Interviewer: The target is the enamine deaminase RidA from Alphaproteobacteria: MERFVQTNVLSKVVRRNDHVWVSGLTANDKTGDVGAQTSDILQQFDEYLAIAGTDRNRLIRVNVWLADIRDFPAMNAAWEAWVPKDNLPARATVEAKLGGQNSLVEMMAEAFV

The starting minibinder is: HLTAKDKRDAAKFAIILDAFVDHELSPEDQAKALPFLRELLKNPNLPPRNRKNAQLVLKLSEITVRRHEEAERARRAAGLPPSRSAREAAAQ

Predicted structure:
């Protein structure tokens, strides 16, 4: 089992055999609206998936947590612009109180290698 | 064979990495880290794991800084105030 970008409390990326998990991500720039924060996270997914040897075409599942469910359309527009149309993952989107200040969205991904 | 500078740089990078992974660095803090990260990556003695992590942090920070600066320019062109992170950075 391989673990990438470890802290004292988690690994940002875990790979076991052909399966990859990316930790829940929030935006690196929290000054933007939910669309900008979503796009920020999706670009982070591209880099974290690449370090584990995979990419967005091999997504299995993505979880989305919104601070306010009314932001679903703006989040979804950023998602549609990024997601491979021939390789859509399973996805769930719910409302939750997020742990970080000014975070409007958090996303977690798993992928196949 | 590690120099005193190598040890200081490793400690500084560990602090930056922890803050980055926890999404605690503002875009302005990430911009301030770029010169250090670029210099760190020139060190042939940098352990491979630290090199891989520094390359990732540098790439993601460059993307964040570029996008943030574009957004700040758009705010100015629209007559809007600077973002909170930009105001906080100027106050430091």
């Amino acid at each position: 089992m391989e673990r990438f970008v470890q802290t004292n409390v988690l690994s940002k990326v875990v790979r076991r055999n052909d399966h990859v998990w990316v930790s829940g991500l929030t935006a690196n720039d929290k000054t933007g609206d939910v669309g900008a924060q979503t796009s920020d996270i999706l670009q982070q997914f591209d880099e974290y998936l690449a370090i584990a040897g995979t990419d967005r075409n091999r997504l299995i599942r993505v979880n989305v947590w919104l601070a306010d469910i009314r932001d679903f359309p703006a989040m979804n527009a950023a998602w549609e612009a990024w997601v491979p149309k021939d390789n859509l993952p399973a996805r769930a989107t719910v409302e939750a109180k997020l742990g970080g200040q000014n975070s409007l969205v958090e996303m977690m991904a798993e992928a196949f290698v | 064979h590690l120099t005193a500078k190598d040890k200081r740089d490793a400690a500084k990078f560990a602090i930056i990495l922890d803050a980055f992974v926890d999404h605690e660095l503002s875009p302005e803090d990430q911009a301030k880290a770029l010169p250090f990260l670029r210099e760190l990556l020139k060190n042939p003695n940098l352990p491979p794991r630290n090199r891989k992590n520094a390359q990732l942090v540098l790439k993601l920070s460059e993307i964040t800084v570029r996008r943030h600066e574009e957004a700040e320019r758009a705010r100015r062109a629209a007559g809007l105030p600077p973002s909170r992170s930009a105001r906080e950075a100027a106050a430091q």

Designer: All structures and binding effects here are model predictions, and experiments might show something different.

Interviewer: What does the first round do to the binder, with leucine 17 to tryptophan and histidine 68 to methionine?

Designer: It is predicted to impair binding severely. Leu17 only grazes the target's Val5, while His68 hydrogen-bonds to its Asp29, a bond methionine cannot replace. The variant has no reliable placement, and either substitution could be responsible. The starting design remains the template.

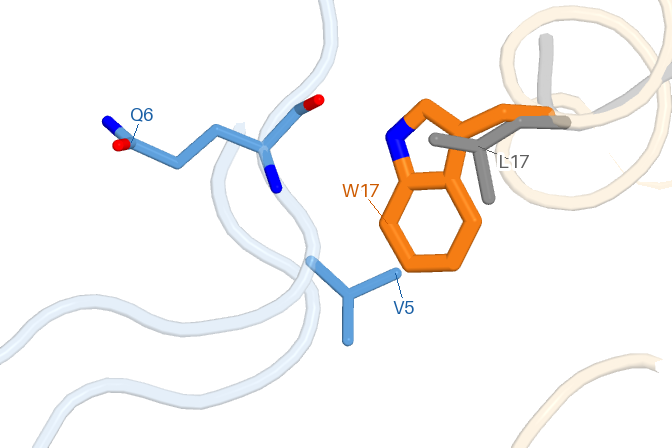
Leucine 17 to tryptophan near target Val5 and Gln6, with the old side chain gray, the new one orange and target residues blue. Only one of the repeated predictions is pictured each time, with dashes for its possible hydrogen bonds; the text follows the consensus of the predictions, so the two can differ.

Interviewer: What about isoleucine 63 to valine with threonine 64 to serine?

Designer: Predicted binding is greatly impaired. These third-helix residues each lose a carbon: Ile63 skims the target's Gln43, and Thr64 rests against its Asn28. Thinner packing might matter, but the new pose is too uncertain to tell.

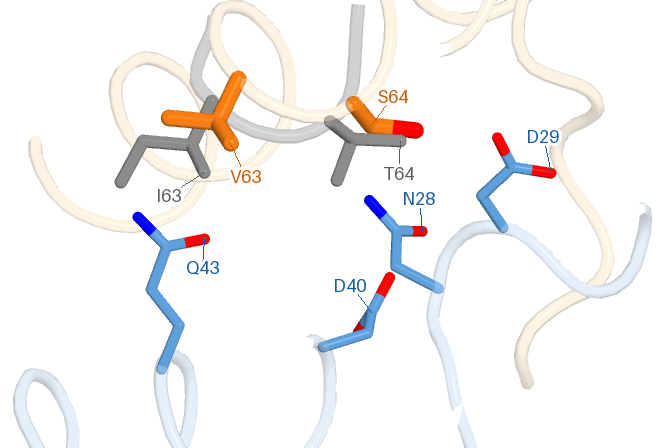
Isoleucine 63 to valine and threonine 64 to serine near target Asn28 and Gln43.

Interviewer: And phenylalanine 20 to leucine with valine 21 to threonine?

Designer: That pair is predicted to impair binding. In the first helix, Phe20 lies against the target's Asn28, and Val21 against its Thr7 and Lys12. Losing a ring and adding a hydroxyl may disturb this packing, though no clear pose emerges.

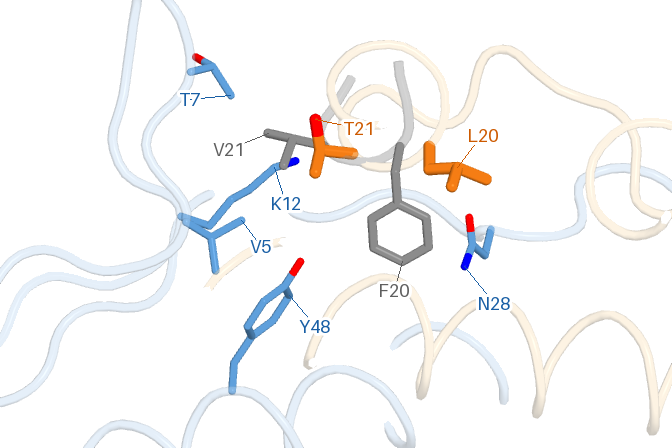
Phenylalanine 20 to leucine and valine 21 to threonine near target Thr7, Lys12 and Asn28.

Interviewer: How does phenylalanine 20 to asparagine fare alone?

Designer: It too is expected to impair binding. The docking becomes uncertain, suggesting that a small amide cannot replace the ring's broad surface against the target's Asn28.

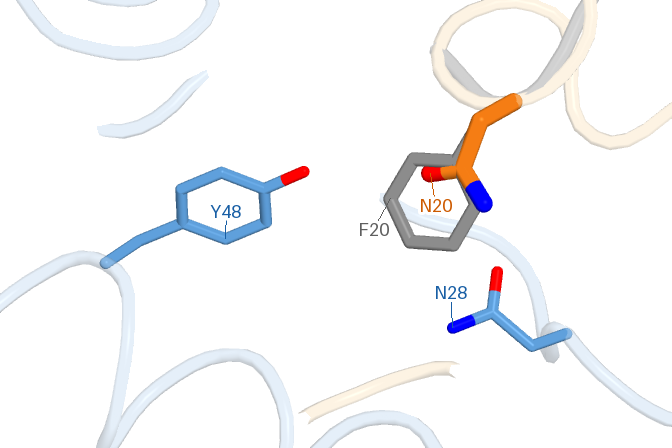
Phenylalanine 20 to asparagine near target Asn28 and Tyr48.

Interviewer: Next is histidine 68 to arginine.

Designer: Modelled binding is sharply impaired, with no dependable pose. His68 fits against the target's Asp29 and Thr31. Arginine could in principle pair with aspartate, so histidine's compact shape may matter more than positive charge.

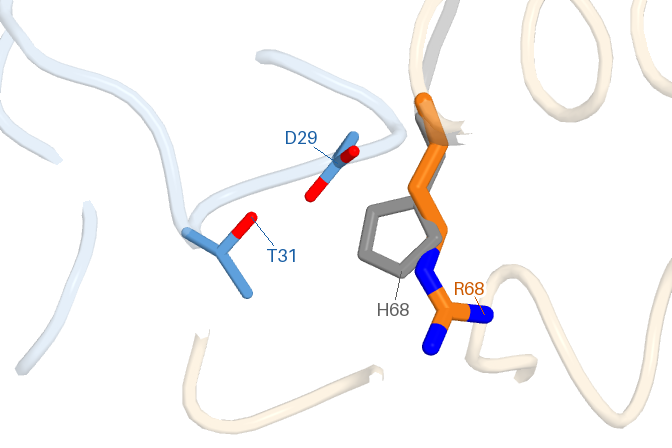
Histidine 68 to arginine near target Asp29 and Thr31.

Interviewer: What happens with lysine 59 to glutamate?

Designer: The substitution is predicted to impair binding heavily. Lys59, in the third helix, forms a salt bridge with the target's Glu47. Reversing its charge probably turns attraction into repulsion, and the binder finds no settled position.

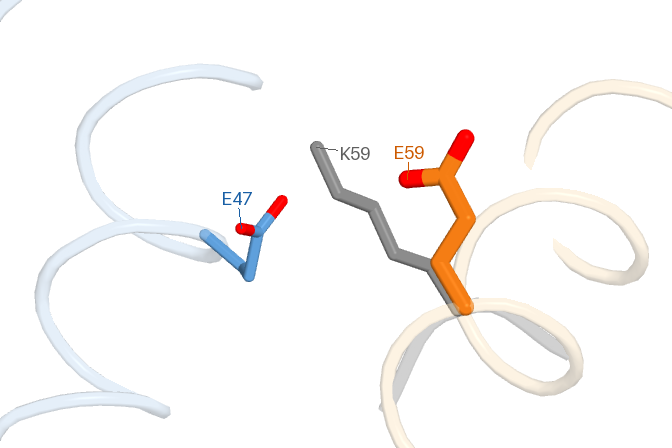
Lysine 59 to glutamate near target Glu47.

Interviewer: And histidine 23 to glutamine with arginine 67 to isoleucine?

Designer: Together they are predicted to impair binding greatly. From a loop, His23 hydrogen-bonds to the target's Lys12, Asn28 and Thr26 backbone, while Arg67 leans on its Gln43. Either site could be the trouble; no trustworthy pose separates them.

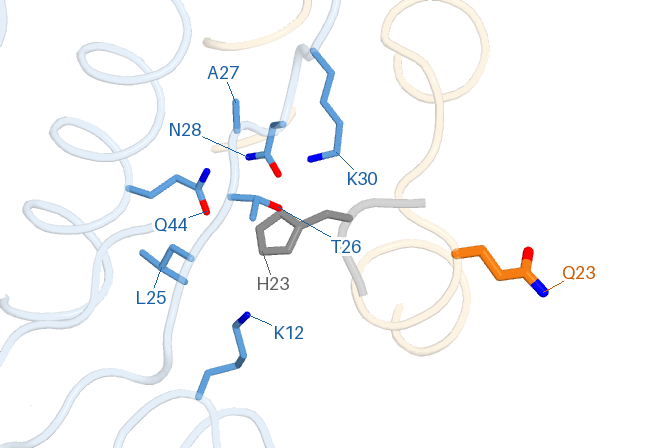
Histidine 23 to glutamine near target Lys12, Thr26 and Asn28.

Interviewer: What of leucine 60 to tyrosine with arginine 75 to glutamine?

Designer: Computed binding is badly impaired. Leu60 nestles among the target's Gln44, Glu47 and Tyr48, whereas Arg75 hardly reaches its Thr31. Crowding at 60 is plausible, but the pair leaves both pose and cause unresolved.

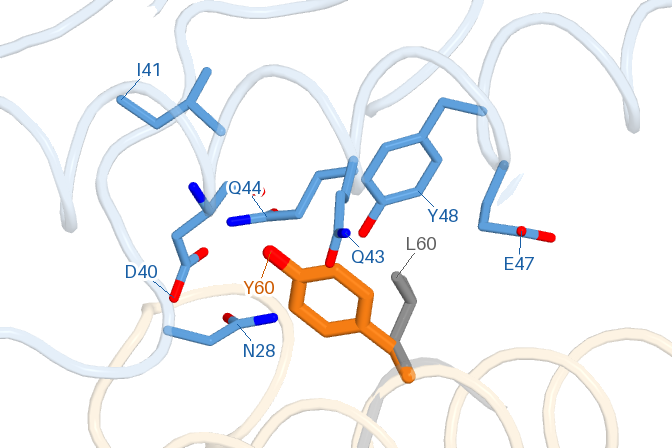
Leucine 60 to tyrosine near target Gln44, Glu47 and Tyr48.

Interviewer: How about proline 27 to glycine?

Designer: It is predicted to impair binding. Pro27, in the second helix, sits against the target's Asp29. Glycine removes the side chain and loosens the backbone, which may explain why the placement becomes doubtful. The template is still the starting design.

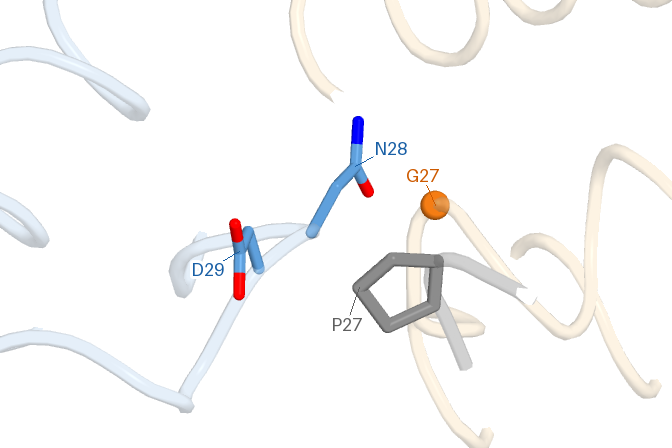
Proline 27 to glycine near target Asn28 and Asp29.

Interviewer: Then isoleucine 63 to alanine with serine 85 to alanine?

Designer: This round is predicted to improve binding, and becomes the template. The old residues only brush the target's Gln43 and Thr31, respectively. Now Ala63 packs against its Glu47, and Ala85, in the fourth helix, touches its Thr31 and makes a backbone hydrogen bond there.

The whole binder shifts. Its Leu17 gains contact with the target's Thr7, and its His23 with Leu25, while its Phe20 and His23 give up contacts with Asn28. Smaller side chains may allow a closer seating, though neither substitution can be credited alone.

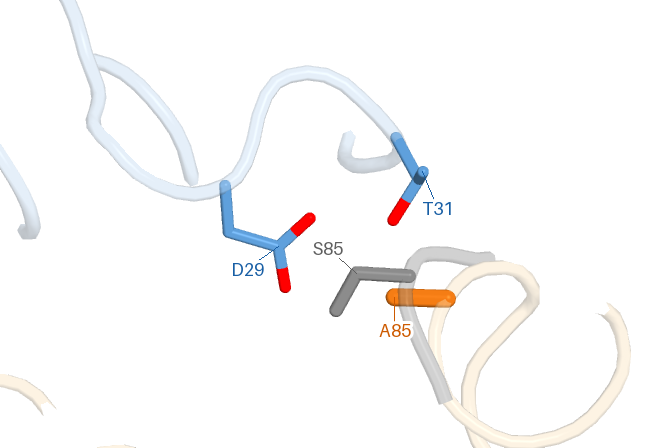
Serine 85 to alanine near target Asp29 and Thr31.

Interviewer: On that template, what about proline 27 to serine with arginine 84 to leucine?

Designer: Predicted binding is essentially unchanged, so neither is kept. Ser27 trades proline's packing on the target's Asn28 and Asp29 for hydrogen bonds to Asp29, and Leu84 touches the target's Thr31 as arginine does. Unlike glycine, serine offers a hydroxyl, which may compensate for the lost ring.

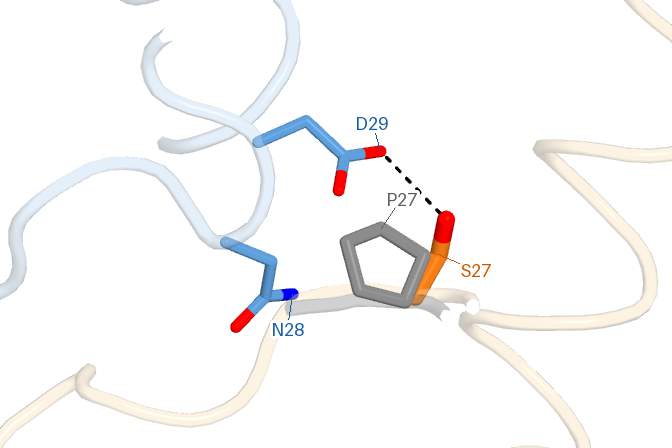
Proline 27 to serine near target Asn28 and Asp29.

Interviewer: And phenylalanine 20 to tyrosine with valine 57 to phenylalanine?

Designer: They are expected to impair binding severely, leaving no credible pose. Phe20 now only skirts the target's Tyr48, and Val57 its Val5. Both grow, but such faint contacts do not explain the loss.

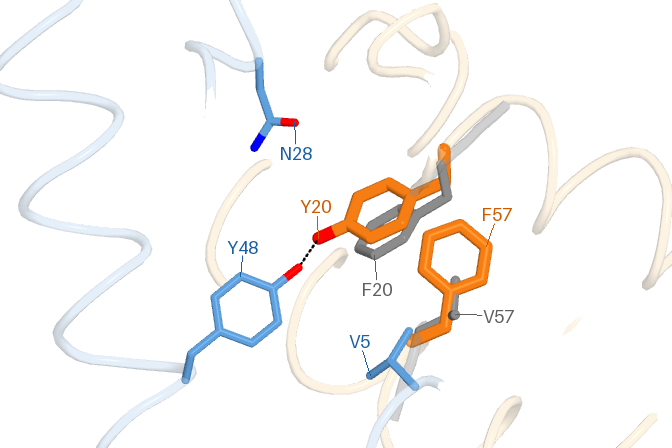
Phenylalanine 20 to tyrosine and valine 57 to phenylalanine near target Val5 and Tyr48.

Interviewer: What follows from valine 21 to leucine with alanine 85 to serine?

Designer: Modelled binding is strongly impaired, and the pose is uncertain. Val21 makes a backbone hydrogen bond to the target's Lys12, which a longer side chain might strain. Restoring Ser85 could also upset the contact with the target's Thr31.

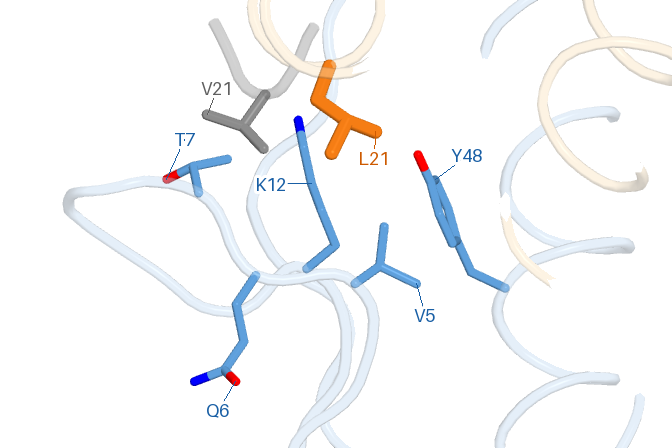
Valine 21 to leucine near target Thr7 and Lys12.

Interviewer: Suppose valine 21 to leucine comes with arginine 84 to lysine instead?

Designer: That is also predicted to impair binding greatly, without a stable placement. Lysine keeps the charge of Arg84, beside the target's Thr31. Leu21 is common to both rounds, making crowding near the target's Thr7 and Lys12 the likelier cause, though it is not isolated.

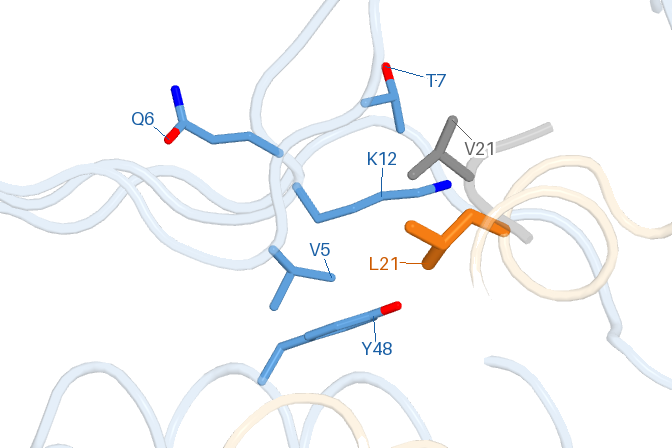
Valine 21 to leucine near target Val5, Thr7 and Lys12.

Interviewer: And leucine 60 to tyrosine by itself?

Designer: This alone is predicted to impair binding severely. Leu60 now fits among the target's Glu47, Tyr48 and Ile51. Tyrosine yields no convincing complex, probably because its long, rigid ring exceeds the available space.

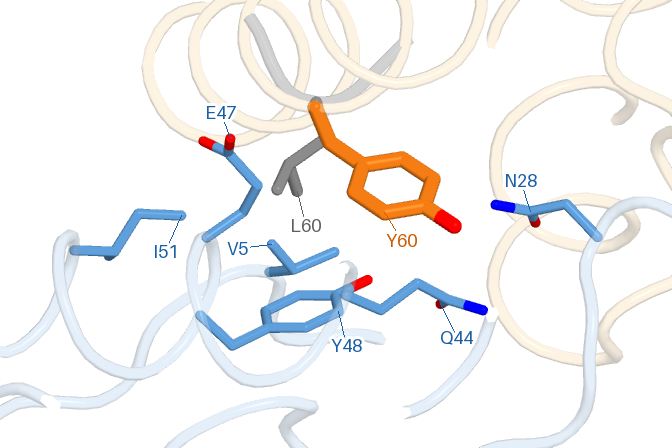
Leucine 60 to tyrosine near target Glu47, Tyr48 and Ile51.

Interviewer: What does histidine 23 to asparagine do?

Designer: It is predicted to improve binding, and joins the template. His23 hydrogen-bonds to the target's Lys12 and Thr26. Asn23 gives up Lys12 but bonds to the target's Asn28, Gln44 and Thr26 backbone, and through its own backbone to Lys30. The binder's Gln30 loses a bond to Asn28. A short amide that both donates and accepts hydrogen bonds seems to suit this polar site; glutamine, seen only with another substitution, may be too long.

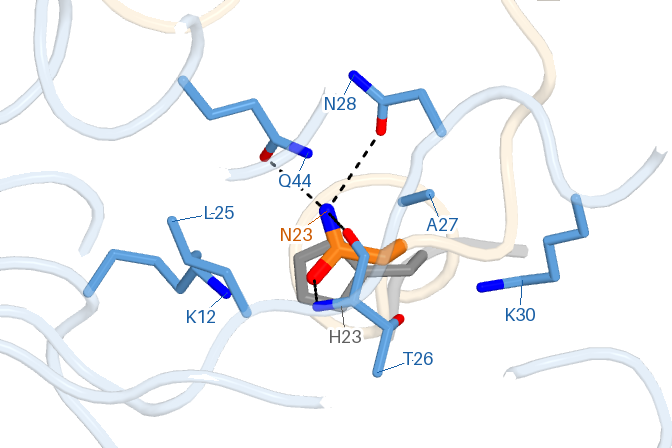
Histidine 23 to asparagine near target Thr26, Asn28, Lys30 and Gln44.

Interviewer: How about phenylalanine 20 to leucine with leucine 56 to methionine?

Designer: Computed binding is heavily impaired, with no reliable docking. Phe20 has little target contact, but Leu56 fills a hydrophobic patch of the target's Phe4, Val5 and Ile51. Flexible methionine may fit less well, although every replacement of Phe20 also accompanies a predicted loss.

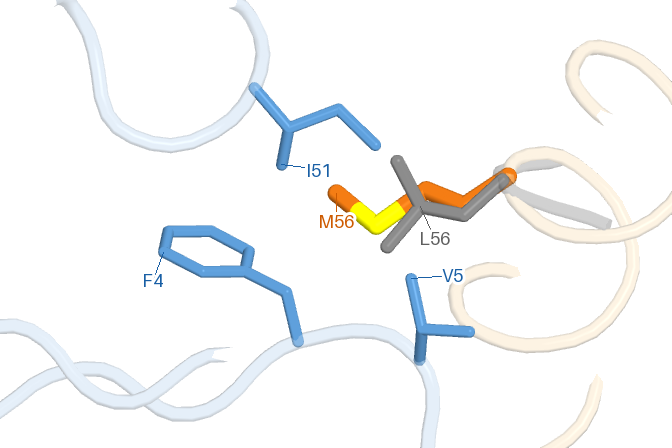
Leucine 56 to methionine near target Phe4, Val5 and Ile51.

Interviewer: And valine 21 to alanine with arginine 67 to tryptophan?

Designer: The pair is predicted to improve binding, and both are kept. Ala21 sheds valine's contacts with the target's Thr7 and Leu10 but retains the packing and backbone bond at Lys12. Trp67 gives up arginine's salt bridge to the target's Glu47 and hydrogen bond to Gln43, lying instead across Ser39, Asp40 and Gln43. The binder's His68 gains a bond to Asp40. Broad ring packing may outweigh the lost charge pair, but alanine could contribute too.

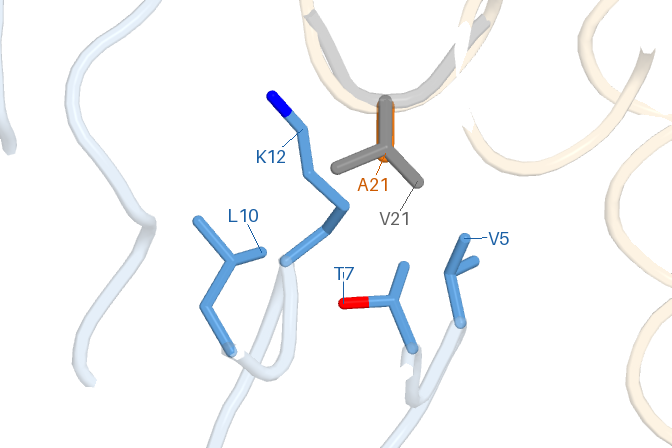
Valine 21 to alanine near target Thr7, Leu10 and Lys12.

Interviewer: Which design comes out best overall?

Designer: This template, carrying Ala21, Asn23, Ala63, Trp67 and Ala85, is predicted to bind far better than the start: HLTAKDKRDAAKFAIILDAFADNELSPEDQAKALPFLRELLKNPNLPPRNRKNAQLVLKLSEATVRWHEEAERARRAAGLPPSRAAREAAAQ

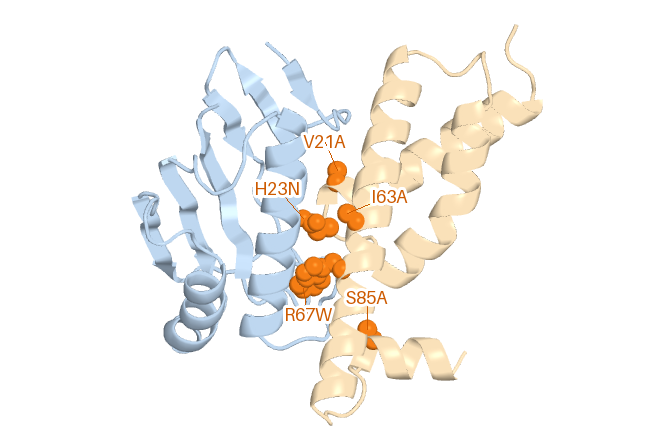
The final complex, with target pale blue, binder pale orange and side chains differing from the start as orange spheres.

Interviewer: What does this target want from a binder?

Designer: The predictions favor a short amide at binder position 23, bonding to the target's Thr26, Asn28 and Gln44, and a small residue at 21 with its backbone against the target's Lys12. Along the binder's third helix, they favor leucines at 56 and 60 for the target's Phe4, Val5, Tyr48 and Ile51, and compact His68 beside its Asp29 and Asp40. Alanines at binder positions 63 and 85 and tryptophan at 67 are favored too, on evidence from paired substitutions.

They argue against glutamate at binder position 59, tyrosine at 60, arginine at 68, glycine at 27, replacing Phe20 and, less certainly, enlarging residue 21.